User: The site on this putative stress protein (general stress protein 26) from Bacteroidota mixes a tryptophan and other nonpolar side chains with charges of both signs. How can a binder cover the greasy parts while satisfying the polar groups around them?

The target sequence is MTVDFLYEFISKNKYAVLSTVTVDGLPESAVVGIAITTDLRIIFDTLSTSRKYQNLINNPSIAFVIGWDGEQTIQYEGTAKIPDEKELEELLQIYFNVFPDGKDRKENWKDIAYFSVSPRWIRYSDFNVPVTIEEIRF

The starting minibinder is GMSLDEVIAKVRSLAKKYVEDGDEKAKKEAMTTIANYLTDLEDAGKSLDEIHEATRKIFQSLDPEARPAIFFPFLD

Here is the predicted structure of the unmutated complex.
Amino acid sequence: MTVDFLYEFISKNKYAVLSTVTVDGLPESAVVGIAITTDLRIIFDTLSTSRKYQNLINNPSIAFVIGWDGEQTIQYEGTAKIPDEKELEELLQIYFNVFPDGKDRKENWKDIAYFSVSPRWIRYSDFNVPVTIEEIRF
Amino acid sequence: GMSLDEVIAKVRSLAKKYVEDGDEKAKKEAMTTIANYLTDLEDAGKSLDEIHEATRKIFQSLDPEARPAIFFPFLD
């Protein structure tokens, strides 16, 4: 299983289930729109007033479930950060290709915020016969 | 700024244009109206709990068929 394969699989799934942790250690999940880079970084937007934003400011550990059709899924664990201006400019080129309406939110929504996520660990699972489960650690 | 009742009335009207006519501009305007109202609450010093409650009230005011398309960016 290669980085190129993971990139192709994840890029076909523009929505993912995101999991974050509260200050009290409780899990919270939401669906977010994602875009992925060829080195497997993820960008998403969210409102700074959201629970997921507050959770990530306090604890940058993040998990995604990406894809669930066809007996195949990706578990992606990583570290979130607010990208600096140069990284954000790069990532927004990719993000706006997936979500063109994201340009309007960037321009018109005062509380829109962005996270970039660097992977620590990714598992691909294919439960079709023969079963394949493969992992990459970063 | 707009009151919550005024926001709800505007967003419901725009949502109807989207659902009935496929008016994508109305959808975008509805979403921006919500986002701006929530920012106005924040600027007025409202707590996150108050902002989240306003969000829930706007969500509950929409006809069910408009909810997914308009409210996706506001998922918490």

Reply: Its second helix lies against target W109, its third meets target T49 and Q54, and its C-terminal loop reaches both nonpolar residues and the target's basic R51 and K52. The structures and binding outcomes here are computational predictions, not experimental measurements. Each design adds mutations to the best so far, called the reference.

User: What does T39→S/L75→K do?

Reply: This design is expected to be a much weaker binder. In the reference, binder T39 in helix 2 touches target K110 and hydrogen-bonds to D111, while the backbone of binder L75 bonds to target K52. The mutant cannot be placed reliably. Lysine may be costly beside nonpolar surface, but neither mutation is isolated.

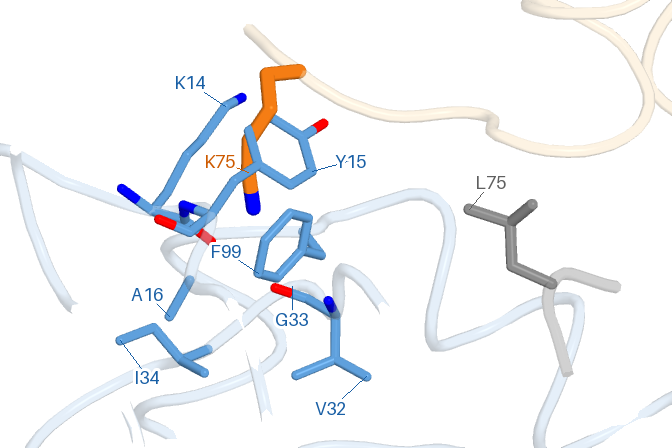
L75→K is overlaid on the reference pose near target Y15, V32 and I34, with the old side chain gray, the new one orange and target residues blue. Here and below, any dashes link polar atoms that lie close in one sampled model; a bond that most other predictions lack is treated as absent in the text.

User: What about M31→V/D43→Q/F72→I?

Reply: A much weaker binder is expected. In helix 2, binder V31 keeps methionine's contact with target W109, and position 43 has no steady partner either way. In the loop, F72 covers target Y15, V31 and V32, whereas isoleucine only grazes Y15, probably for lack of reach.

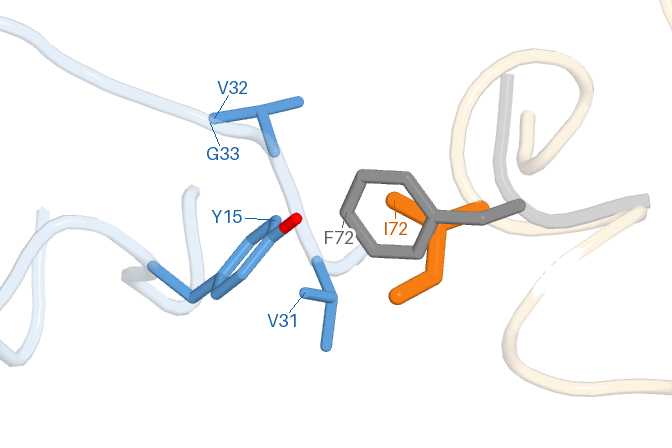
F72→I is shown with target Y15, V31 and V32.

User: And M31→Y/I51→T/D76→Q?

Reply: It is expected to bind much more weakly, and its position on the target is uncertain. Binder M31 originally rests on target W109, and I51 in helix 3 just brushes target T49. The terminal D76 forms a salt bridge with target R51, which a neutral glutamine side chain cannot reproduce. That loss may contribute.

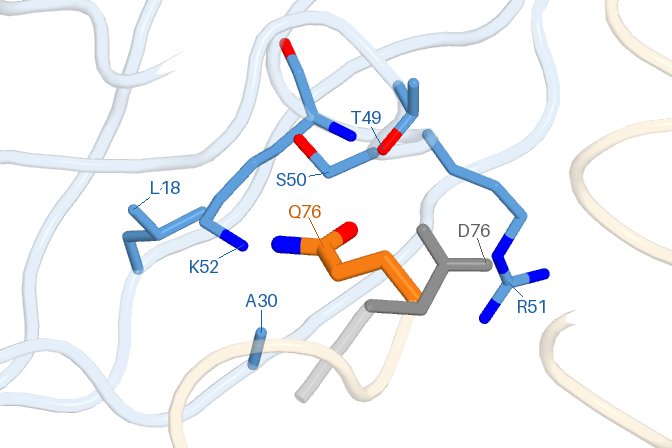
D76→Q appears beside target S50, R51 and K52.

User: How does A35→L/N36→W/F74→S fare?

Reply: It is expected to be a much weaker binder. Binder A35 and F74 both meet target W109, with F74 also on target L47, while N36 skims target N108. No dependable pose emerges, but two larger helix residues could crowd the site, and serine removes an aromatic surface.

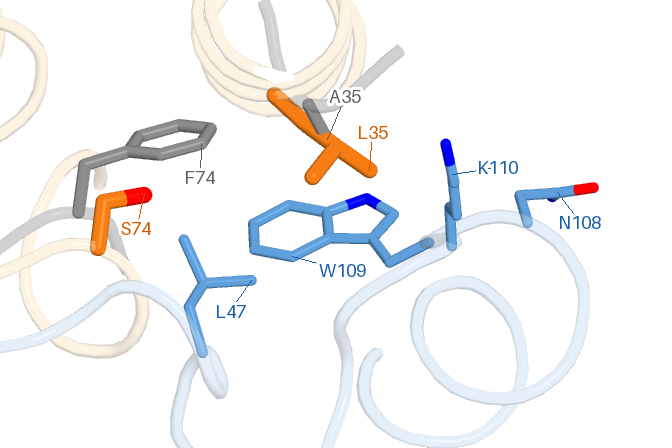
A35→L and F74→S are shown around target L47 and W109.

User: What happens with T39→E/E42→Y/D76→W?

Reply: This is also expected to be a much weaker binder, with no trustworthy placement. Tyrosine removes the binder's negative charge at 42 near target D111, but glutamate at 39 puts another where threonine bonds to that aspartate. Tryptophan gives up the side-chain charge that pairs with target R51. Either could hurt.

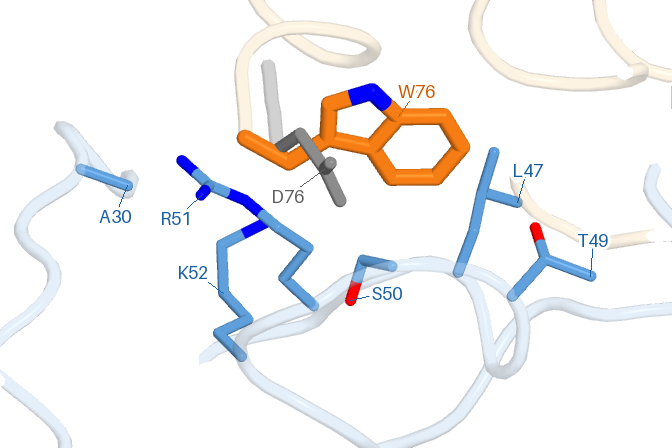
D76→W is drawn with target S50, R51 and K52.

User: What about T39→S/P73→N?

Reply: The design is expected to be a stronger binder and becomes the reference. Serine retains a hydroxyl, the bond to target D111 and the contact with K110. In the loop, N73 touches target R105 as well as W109, proline's partner. Binder N36 also now meets target K110 and bonds to its backbone. Serine's acceptance here suggests that L75→K is the liability in the earlier pairing.

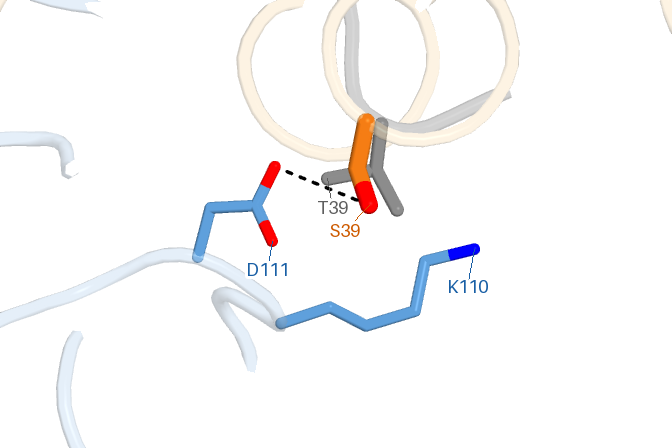
T39→S sits beside target K110 and D111.

User: And N36→Q/L48→H/F74→Y?

Reply: Much weaker binding is expected. These mutations alter the binder's bonds from N36 to the target backbone at N108 and K110, the contact of L48 in helix 3 with target T49 and Q54, and the ring against target L47 and W109. Added length or polarity might disturb them, but without a reliable pose the cause stays open.

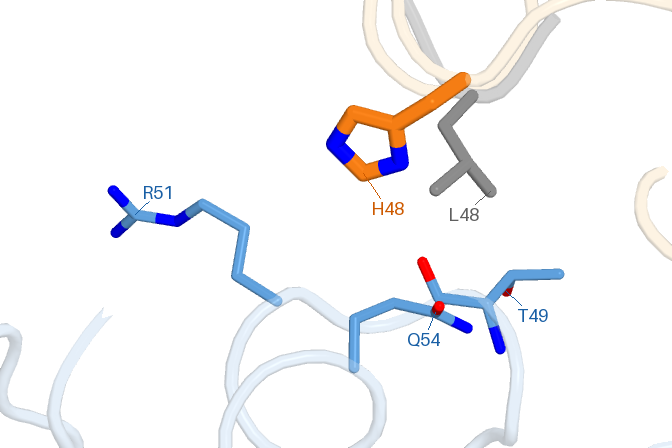
L48→H is overlaid on the reference pose near target T49, R51 and Q54.

User: What comes of D5→E/F72→M/L75→V?

Reply: A stronger binder is expected, so all three carry forward. Binder V75 keeps the backbone bond to target K52 and adds contact with A30 and V31, suggesting that a compact nonpolar group fits there. Flexible M72 still reaches target Y15 and V31, though not V32, and E5 in helix 1 has no steady partner. The gain comes despite binder S39 losing contact with target K110, and binder L48 with target T49 and Q54.

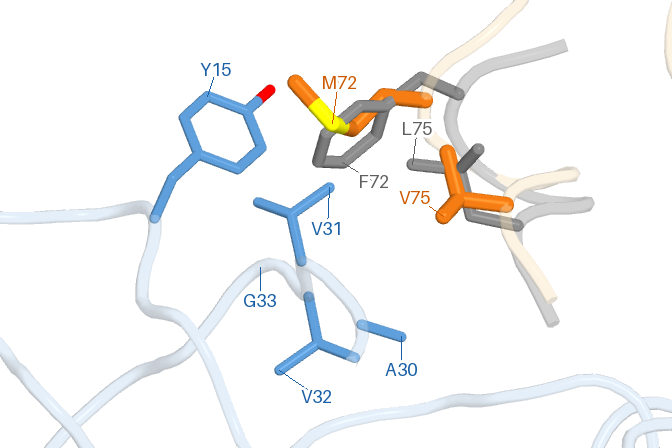
F72→M and L75→V are shown with target Y15, A30 and V31.

User: How about N36→S/A69→I/N73→M?

Reply: That is expected to be a much weaker binder. Serine seems too short for asparagine's bonds to the target backbone at N108 and K110. Binder M73 keeps target W109 but loses R105, and position 69 in helix 4 stays off the interface. Binder S39 also loses its bond to target D111, and a new salt bridge from D43 to target K110 apparently cannot compensate.

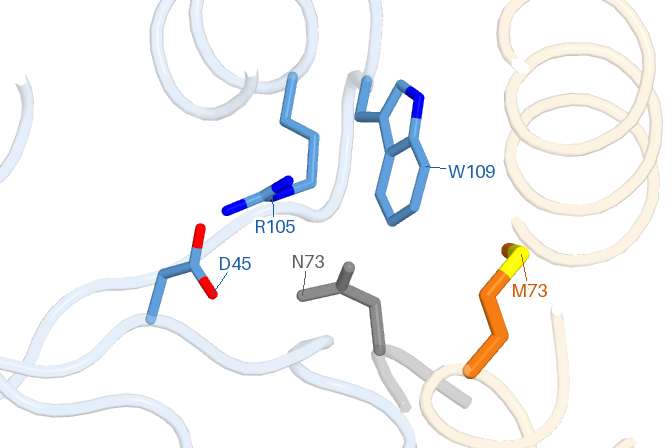
N73→M appears with target D45, R105 and W109.

User: What does K28→P/M31→L/N36→F do?

Reply: The expected result is a much weaker binder. Binder L31 still meets target W109, but P28 loses lysine's contact with target D104 and may distort helix 2. F36 lies against target N108, yet its ring cannot replace the amide's hydrogen bonds. Binder D40 also loses its salt bridge to target K110.

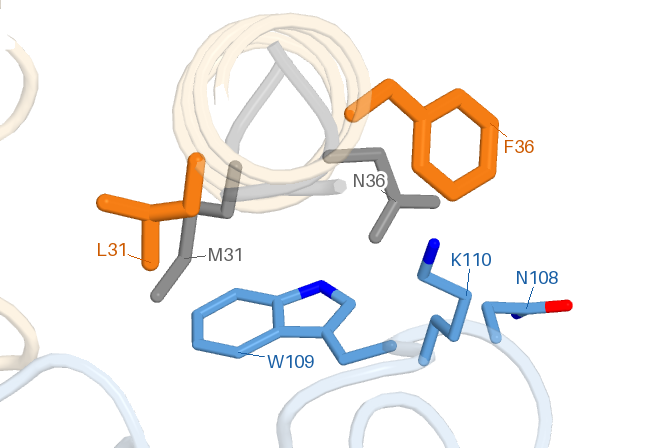
N36→F and M31→L are drawn beside target N108, W109 and K110.

User: And D40→E/E42→D/F74→T?

Reply: It is expected to be a far weaker binder. In helix 2, E40 loses the salt bridge to target K110, while D42 remains near the like charge of target D111. T74 still touches target L47 and W109, but presumably covers them less well than phenylalanine. Binder N36 also lets go of target K110.

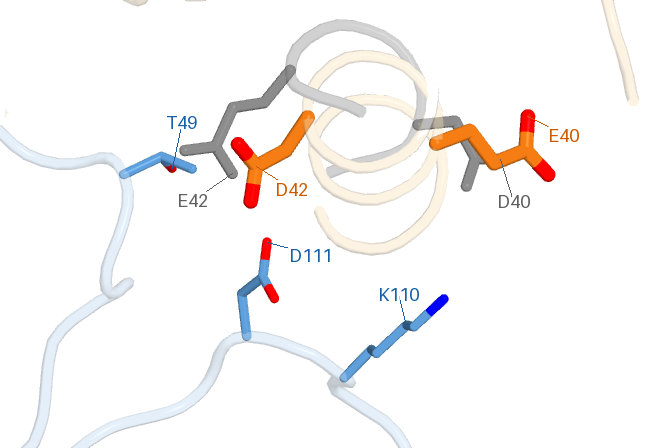
E42→D and D40→E are shown near target T49, K110 and D111.

User: What about M2→E/L38→G/E42→K?

Reply: This one is expected to be a stronger binder and is the new reference. Binder K42 keeps the contact with target T49 and replaces repulsion from D111 with a salt bridge. Nearby, binder D43 pairs with target K110, and S39 touches that lysine again. Positions 2 and 38 have no steady target contact before or after, so charge reversal is a plausible explanation, though it is not isolated.

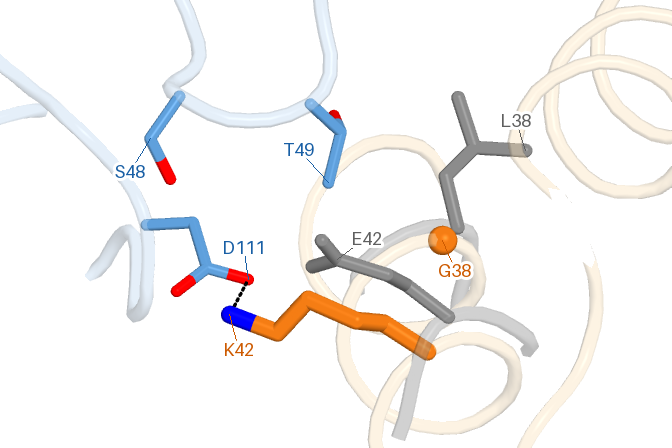
E42→K and L38→G appear with target S48, T49 and D111.

User: How does N36→H/M72→W/F74→Q compare?

Reply: A much weaker binder is expected. Histidine keeps the bond to the target backbone at N108 but loses the one at K110. Despite its size, W72 holds target V31 without Y15, and polar Q74 hardly reaches target L47 and W109. Each loss could contribute.

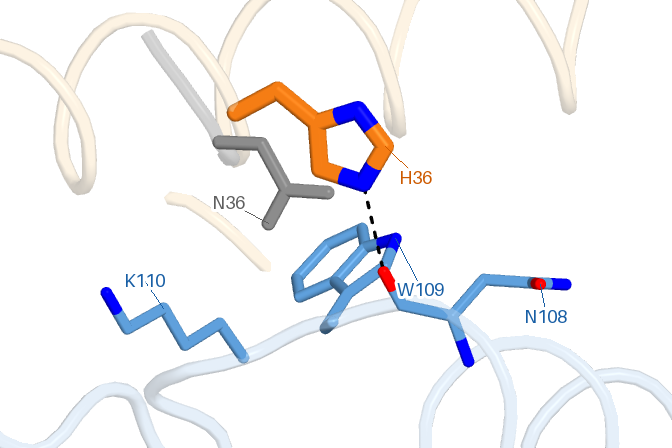
N36→H is shown beside target N108, W109 and K110.

User: And N36→S/L48→Y?

Reply: Binding is expected to be much weaker. Serine again forfeits the bonds to the target backbone at N108 and K110, while binder Y48 keeps target T49 but loses Q54. Both S36 designs fare poorly, which suggests that the amide matters, although both carry other mutations.

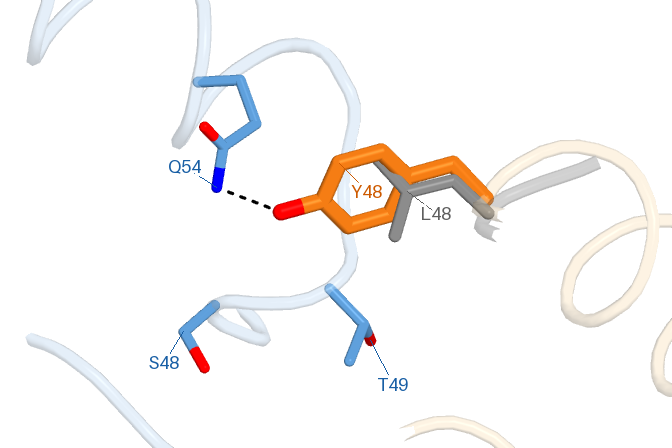
L48→Y is drawn with target S48, T49 and Q54.

User: What happens with N73→D/V75→Y?

Reply: The design is expected to be a weaker binder. Binder D73 keeps asparagine's contacts and adds a salt bridge to target R105, but binder D43 loses its bridge to target K110. Y75 retains target V31 and the backbone bond to K52 while losing A30. Tyrosine may be too bulky, or the new charge may not repay the cost of shedding water.

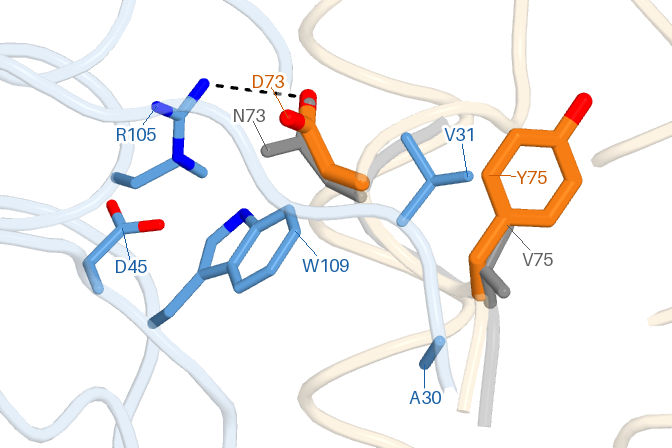
N73→D and V75→Y appear among target A30, V31, R105 and W109.

User: What about K27→E/M72→A/D76→W?

Reply: A weaker binder is expected here too. Reversing the charge of K27 in helix 2 removes its salt bridge to target D101. Alanine cannot reach methionine's partners, target Y15 and V31, and W76 trades the salt bridge and hydrogen bonds with target R51 for glancing contact. The contacts do not explain why the predicted penalty is not larger.

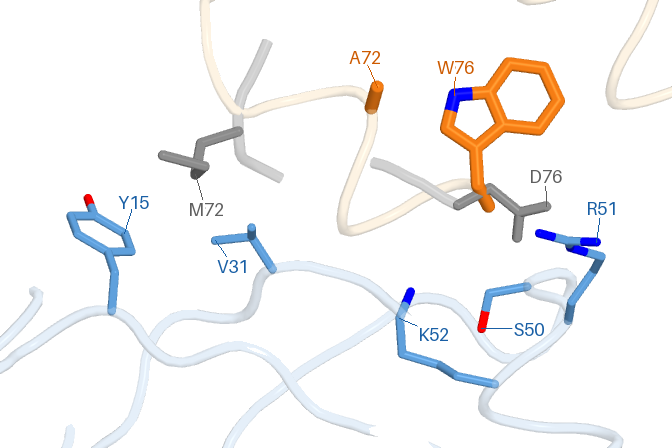
D76→W and M72→A are shown with target Y15, V31 and R51.

User: And N36→D/S39→W/H52→T?

Reply: This is expected to be a much weaker binder, and no pose is convincing. All three original side chains make hydrogen bonds: N36 to the target backbone at N108 and K110, S39 to target D111, and H52 in helix 3 to the backbone of target T49. Aspartate lacks the amide's donor, tryptophan may crowd the site, and threonine may fall short.

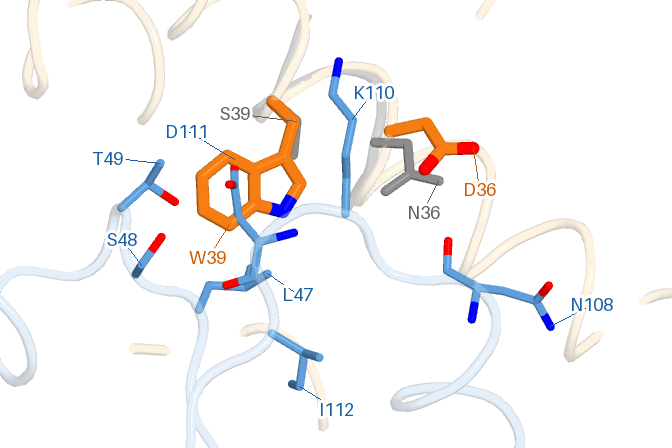
S39→W and N36→D are overlaid on the reference pose near target N108, K110 and D111.

User: Which design is best overall?

Reply: The one carrying M2→E/D5→E/L38→G/T39→S/E42→K/F72→M/P73→N/L75→V, which is expected to be a much stronger binder than the start and has a confidently modeled interface.

Its sequence is GESLEEVIAKVRSLAKKYVEDGDEKAKKEAMTTIANYGSDLKDAGKSLDEIHEATRKIFQSLDPEARPAIFMNFVD

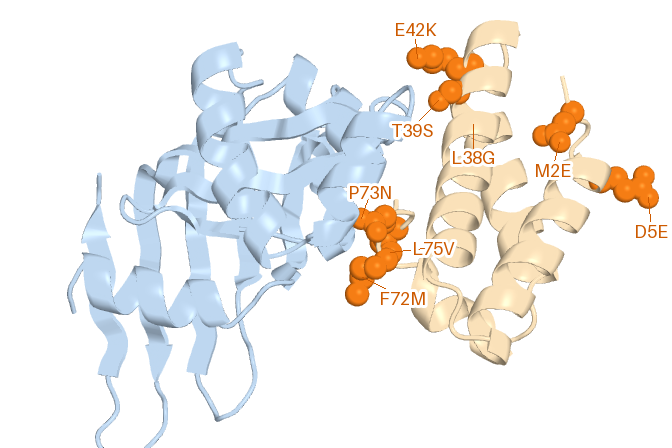
The final complex has the target in pale blue and the binder in pale orange, with side chains that differ from the start as orange spheres.

User: What does this target want from a binder?

Reply: The mutations come in groups, so individual preferences are inferred. The predictions favor surrounding target W109 with binder M31, T32, a small A35, N73 and an aromatic F74. They also favor a nonpolar side chain with reach at 72, for target Y15 and V31, and a compact one at 75, for target A30 and V31.

Around that core, they favor asparagine at 36 and histidine at 52 for bonds to the target backbone, a small hydroxyl at 39, and leucine at 48. Charges are matched locally: binder K27 and K28 with target D101, K42 with target D111, D43 with target K110, and D76 with target R51.

They disfavor designs that replace N36 or F74, shorten the side chain at 72, put bulk or charge at 39 or 75, remove the acid at 76, or leave an acid facing target D111.